# Editing a nanobody against an Asn/Gln amidotransferase domain-containing protein

The starting design is a 121-residue nanobody that sits against a largely helical surface of an Asn/Gln amidotransferase domain-containing protein from unclassified Candidatus Nanohaloarchaea. All structures and outcomes here come from prediction rather than measurement.

Target sequence: MDDSQIAEIAIQNQSDLSSEELAVRQANQVEGLQVNDEGEVESFNGDKKEILSQLVEKYEEMMGNVATNLIAEEMKNRDVEASELPEKLSEKI

Starting nanobody: QVQLVESGGGLVQAGGSLRLSCAASGFTFSPSFMAWYRQAPGKEREWVAAIIIKRDRTRYADSVKGRFTISRDNAKNTVYLQMNSLKPEDTAVYYCNVKVLPDPLTPYQYWGQGTQVTVSA

Predicted structure:
Amino acid sequence: MDDSQIAEIAIQNQSDLSSEELAVRQANQVEGLQVNDEGEVESFNGDKKEILSQLVEKYEEMMGNVATNLIAEEMKNRDVEASELPEKLSEKI
Amino acid sequence: QVQLVESGGGLVQAGGSLRLSCAASGFTFSPSFMAWYRQAPGKEREWVAAIIIKRDRTRYADSVKGRFTISRDNAKNTVYLQMNSLKPEDTAVYYCNVKVLPDPLTPYQYWGQGTQVTVSA
């Protein structure tokens, strides 16, 4: 699974917890990440684990650890390897 | 004004059960998210169970799956946590949390005052 797909899973999970508009807005605040209004990644420029870590951190700041736990659960359900994930997610798999 | 009041905590022996209630009042917007969290002494508050309204789904932390059930009664504006097969590790103050989304970009959340659950060996 590529980096954009991993980011999109996290964005979709957060959209379900809050709103698509807010989840996308927060994703676009991550340097190196650009996301359209539908939650699709348009660009992913930089270190993949750092970008994914910052994305998860923004969602955790907003929603608490329920965001992180549910994202990690979805990654496990899709058989995403722990080695593809930042520590915040991989430690929960 | 919005108020969440938890009740139903207490002292119970390991293997026992408790049912927590969270009475909600004063809301003008429908909840998007209803959850229980807990905090043991010296630990950070952790998520336990949630109702995700948009998907009509319940979700649970791994540590409580199969033992705890979250539910709600819309007529009573009440959220419940049925806790079965309790363990000493479940000892904590349990908090009700409700999130509302009156505007897509502006979530509000509310917390109750907490109810103590103590599980003796």

Residues are numbered sequentially along each chain, not by an antibody scheme.

The binder's CDR3 lays Leu101, Pro104, Leu105 and Pro107 along the target stretch from Ser18 to Arg25, and rests Lys99 on target Met63. Phe33 of CDR1 and Ile52 of CDR2 meet at target Leu17, while Arg55 of CDR2 forms a salt bridge with target Asp16. In the framework, Trp47 covers target Val66, Asn69 and Leu70. Binder Arg59 and Lys65 both pair with target Glu73.

## L101T

What does threonine do in place of Leu101 in CDR3?

It is predicted to weaken binding. Leucine lies against target Ser18 and Ser19, and the variant cannot be placed reliably on the target. Threonine is shorter and branches next to the backbone, so it may not reach those serines.

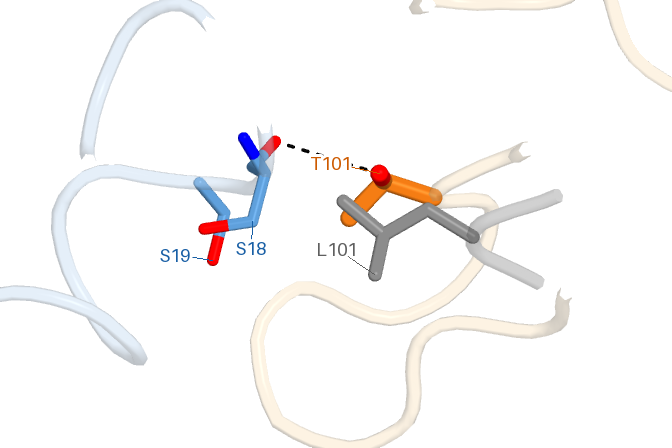
L101T beside target Ser18 and Ser19, with the old side chain gray, the new one orange and target residues blue. In every panel, a dashed line is a polar contact in that particular model; the text counts only contacts that most of the models share.

## I52F

How does phenylalanine fare at position 52 in CDR2?

The variant underperforms in silico. Isoleucine fits against target Asp16 and Leu17, but no dependable binding geometry emerges with phenylalanine. Its rigid ring may be too bulky for this spot.

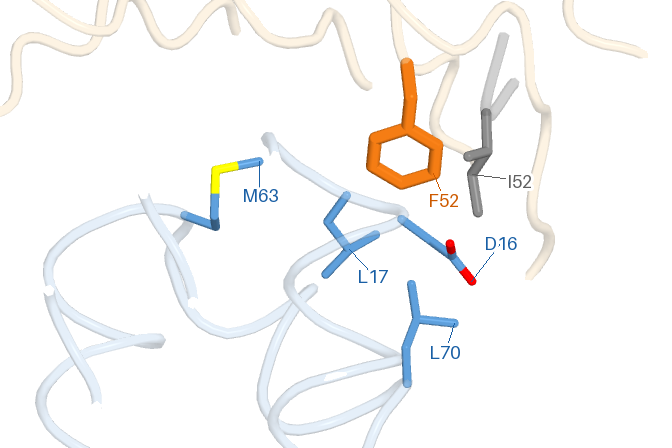
I52F with target Asp16, Leu17, Met63 and Leu70.

## L101V

What if binder Leu101 becomes valine?

The predicted effect is negative. The complex becomes uncertain, so leucine's contacts with target Ser18 and Ser19 cannot be followed. Valine is shaped like threonine but is nonpolar, which suggests that shape matters more than polarity here.

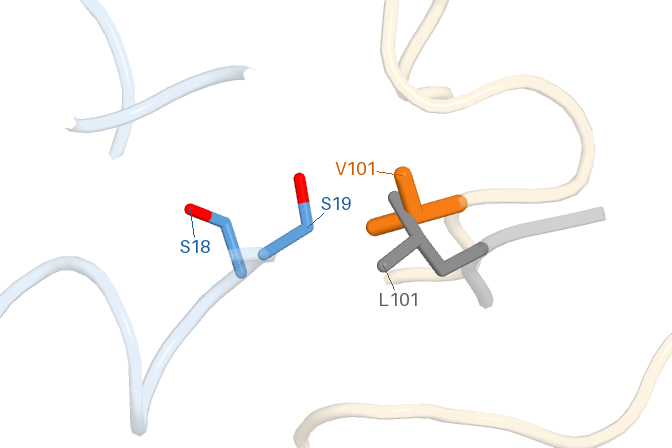
L101V next to target Ser18 and Ser19.

## L105V

How does the design respond to valine at CDR3 position 105?

The edit is computed to be unfavorable. Leucine spans target Glu21, Leu22 and Arg25, whereas valine leaves the nanobody's placement in doubt. A shorter side chain plausibly cannot bridge that turn of helix.

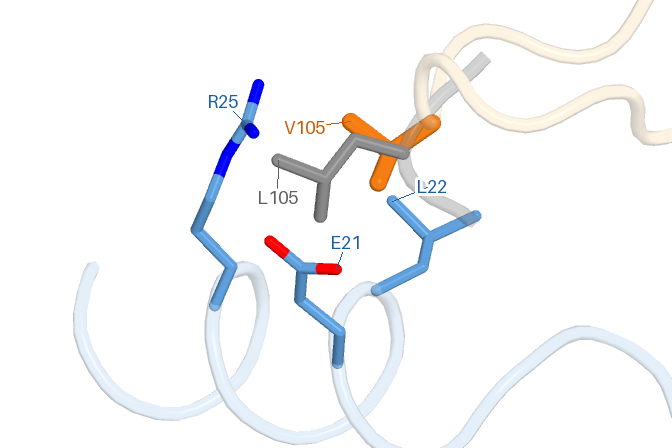
L105V with target Glu21, Leu22 and Arg25.

## F33W

What happens when Phe33 in CDR1 becomes tryptophan?

This is predicted to be damaging. Phenylalanine makes hydrophobic contact with target Leu17 and Val66. The larger double ring may crowd them, though the variant yields no trustworthy arrangement in which to check.

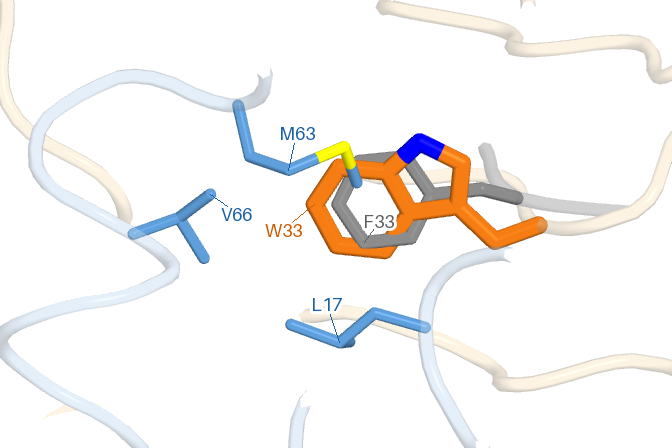
F33W among target Leu17, Met63 and Val66.

## L105M

How does methionine compare with the binder's Leu105?

It is predicted to be tolerated, without gain, so the starting design remains the current lead. Methionine touches target Glu21, Leu22 and Arg25 just as leucine does. Its long, flexible chain probably supplies the reach that valine lacks.

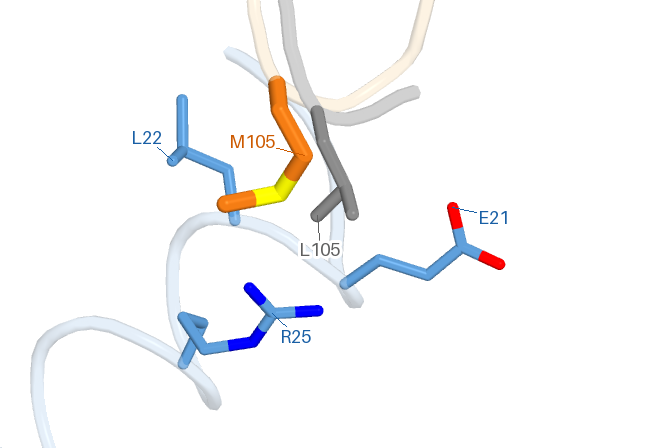
L105M against target Glu21, Leu22 and Arg25.

## L101Q

What comes of glutamine at binder position 101?

The predicted effect is neutral, and the edit is not kept. Glutamine retains leucine's contacts with target Ser18 and Ser19. Both side chains branch farther out than threonine or valine, and a polar amide is a reasonable neighbor for serines.

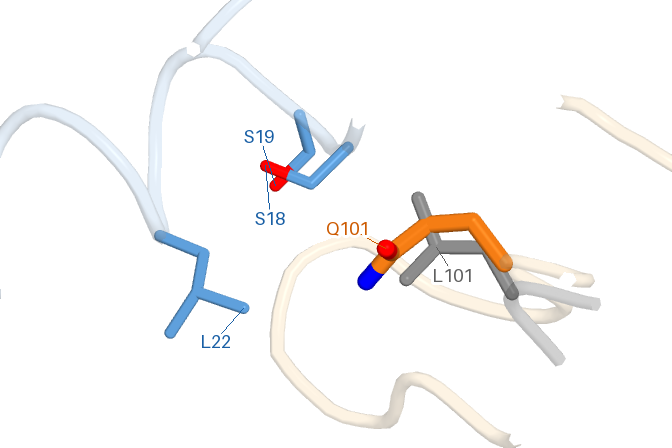
L101Q with target Ser18, Ser19 and Leu22.

## L101P

And if binder Leu101 becomes proline?

The variant underperforms in silico. No credible complex is modelled, leaving the fate of the contacts with target Ser18 and Ser19 unknown. Proline has little reach and restricts the backbone, and either could disturb CDR3.

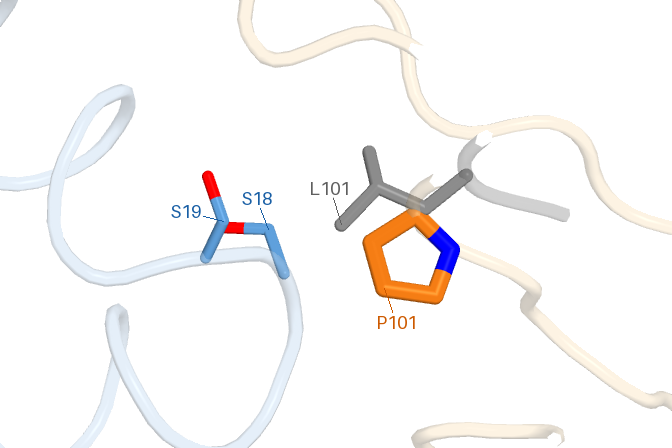
L101P near target Ser18 and Ser19.

## F33A

What does alanine do in place of binder Phe33?

It is predicted to be tolerated, with no advantage, and is not carried forward. Alanine loses target Val66 and only grazes Leu17. Elsewhere, binder Arg57 gains a salt bridge with target Asp16, and binder Pro107 meets target Met63, which may compensate. This position seems to accept shrinking more readily than growth.

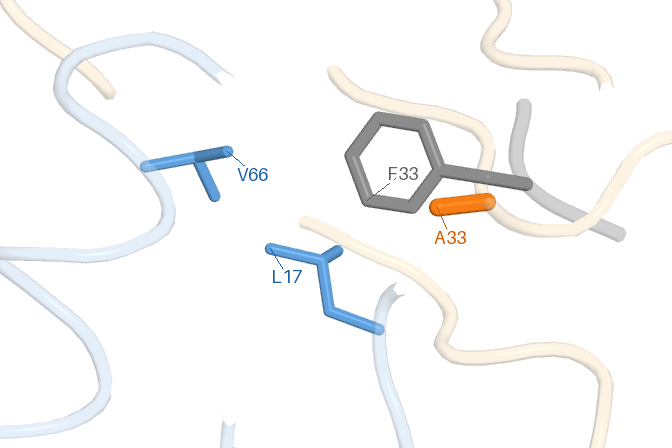
F33A with target Leu17 and Val66.

## P104L

How does leucine fare in place of Pro104 in CDR3?

The variant matches the current lead in silico and does not replace it. The backbone hydrogen bond to target Ser19 and the contact with Glu21 persist. Leucine also leans on Ser19, but binder Leu105 loses target Leu22, perhaps an even trade.

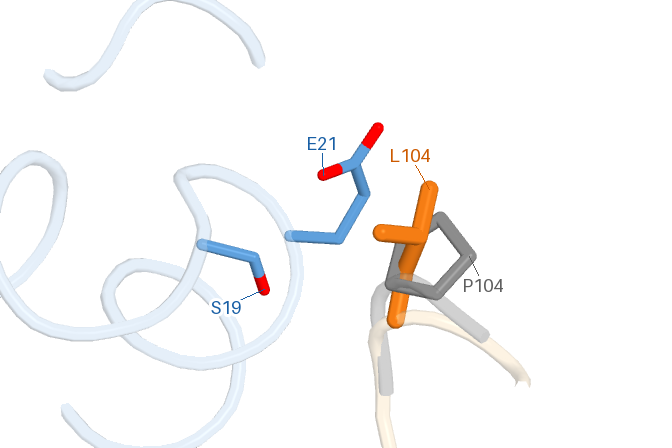
P104L beside target Ser19 and Glu21.

## P107I

What happens when Pro107 in CDR3 becomes isoleucine?

The edit is predicted to strengthen binding greatly, and this variant becomes the current lead. Proline touches only target Leu22, while isoleucine reaches both Leu22 and Met62. Binder Phe33 also gains contact with target Met63. Fuller coverage of this hydrophobic patch is the likely reason, though releasing proline's backbone constraint may contribute.

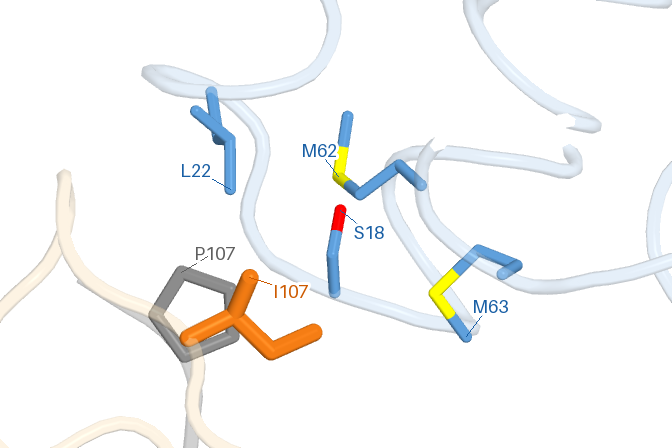
P107I with target Ser18, Leu22, Met62 and Met63.

## L105R

With Ile107 in place, what does arginine do at binder position 105?

The predicted effect is neutral, so leucine stays. In the current lead, leucine rests against target Glu21 and Arg25. Arginine instead makes a backbone hydrogen bond to Arg25, while binder Arg45 loses its backbone hydrogen bond to target Asn65. As with methionine, length may be what makes it acceptable.

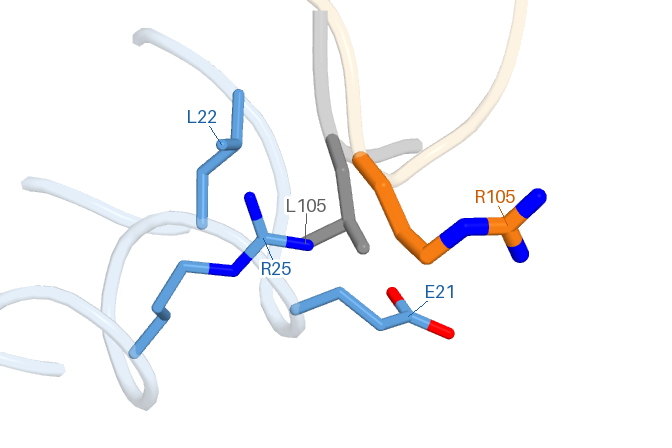
L105R near target Glu21, Leu22 and Arg25.

## P104Y

How does tyrosine compare with the binder's Pro104?

It is computed to be unfavorable. Local contacts with target Ser19 and Glu21 survive, but others go. Binder Tyr37 and Trp47 lose hydrogen bonds to target Met63 and Asn65, respectively, and binder Lys54 leaves target Asp16. The ring may shift the whole nanobody in a way that leucine, tried on the starting design, does not.

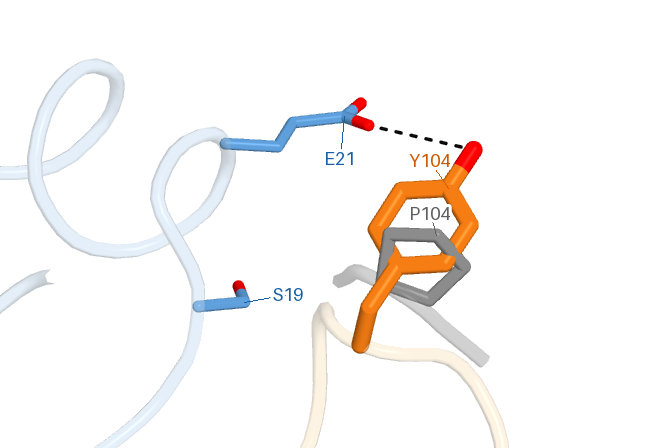
P104Y with target Ser19 and Glu21.

## Q109S

What if Gln109 in CDR3 becomes serine?

The edit is predicted to be advantageous, making P107I+Q109S the current lead. Neither residue touches the target consistently, so the contacts do not explain the gain. An effect on the loop's shape is one possibility.

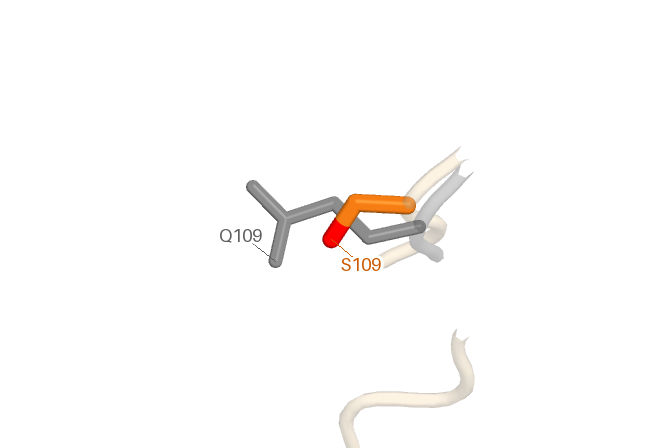
Q109S, with no target residue close enough to be drawn.

## K99L

What comes of leucine in place of Lys99 in CDR3?

The variant underperforms the current lead in silico. Both side chains lie against target Met63, and binder Tyr37 even gains contact with target Val66, so the contacts leave the drop unexplained. Lysine's charge or flexibility may matter to the loop.

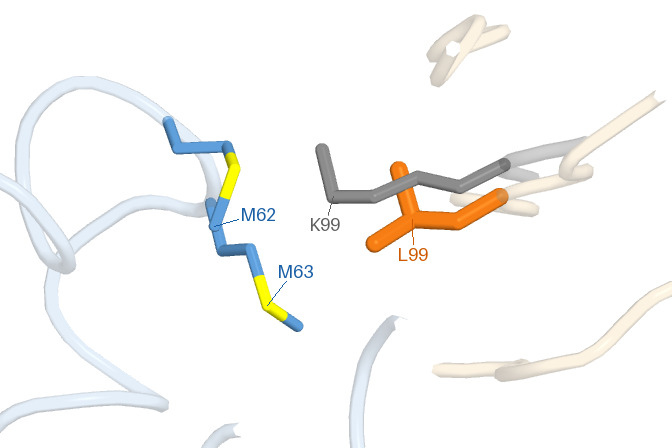
K99L beside target Met62 and Met63.

## I52D

How does the design respond to aspartate at CDR2 position 52?

It is predicted to weaken binding. Isoleucine covers target Asp16 and Leu17, whereas aspartate only brushes Asp16. Binder Lys54 also loses its hydrogen bond to the backbone of target Ser15, and binder Leu101 slips off target Ser19. Lost hydrophobic contact and repulsion between the aspartates are plausible causes.

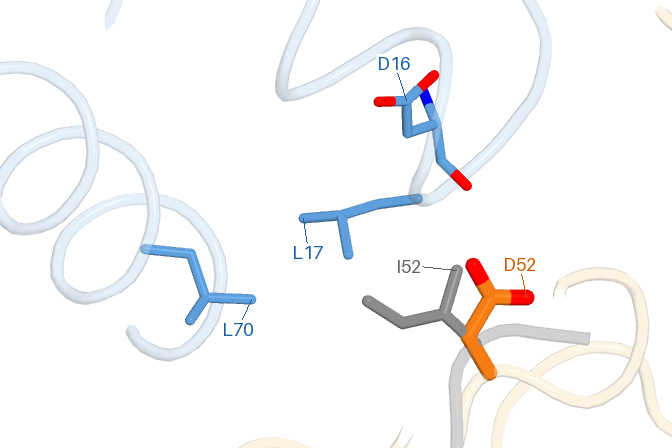
I52D with target Asp16, Leu17 and Leu70.

## T106I

What does isoleucine do in place of Thr106 in CDR3?

The edit is computed to be neutral and is not kept. Neither side chain has a lasting contact with the target, so the added hydrophobic surface probably has nothing to cover.

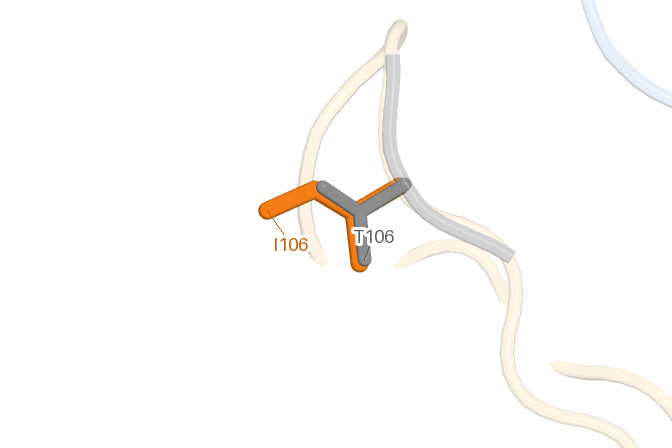
T106I, with no target residue near enough to show.

## The resulting design: P107I+Q109S

The best design overall is P107I+Q109S. It far outperforms the starting design in silico, and its interface is predicted with confidence.

Final nanobody: QVQLVESGGGLVQAGGSLRLSCAASGFTFSPSFMAWYRQAPGKEREWVAAIIIKRDRTRYADSVKGRFTISRDNAKNTVYLQMNSLKPEDTAVYYCNVKVLPDPLTIYSYWGQGTQVTVSA

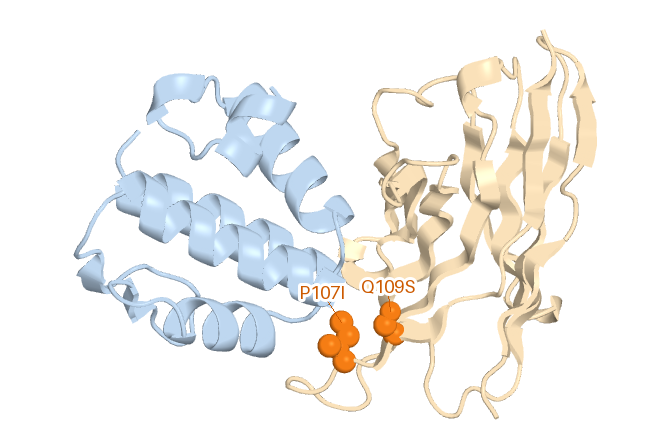
The whole final complex, with the target pale blue, the binder pale orange and the side chains changed by P107I+Q109S as orange spheres.

What does this target want from a binder?

Above all, the predictions favor hydrophobic coverage of target Leu22 and Met62, supplied by isoleucine at binder position 107. Nearby in CDR3, they favor side chains with reach: leucine or glutamine at 101, and leucine, methionine or arginine at 105. Proline or leucine serves at 104, with its backbone hydrogen bond to target Ser19. Lysine is preferred over leucine at 99, and serine over glutamine at 109, for reasons the contacts do not reveal.

Around target Leu17, the predictions favor the medium-sized, nonpolar isoleucine at binder position 52 and accept phenylalanine or alanine at 33. The modelled interface also rests on binder residues never edited here. Trp47 covers the target helix from Asn65 to Leu70, and Tyr37, Arg45 and Lys54 add hydrogen bonds. Positive charges meet the target's acids, with Arg55 at Asp16 and both Arg59 and Lys65 at Glu73.

On the binder, the predictions argue against threonine, valine or proline at 101, valine at 105 and a negative charge at 52. They also disfavor added aromatic bulk: tryptophan at 33, phenylalanine at 52 and tyrosine at 104.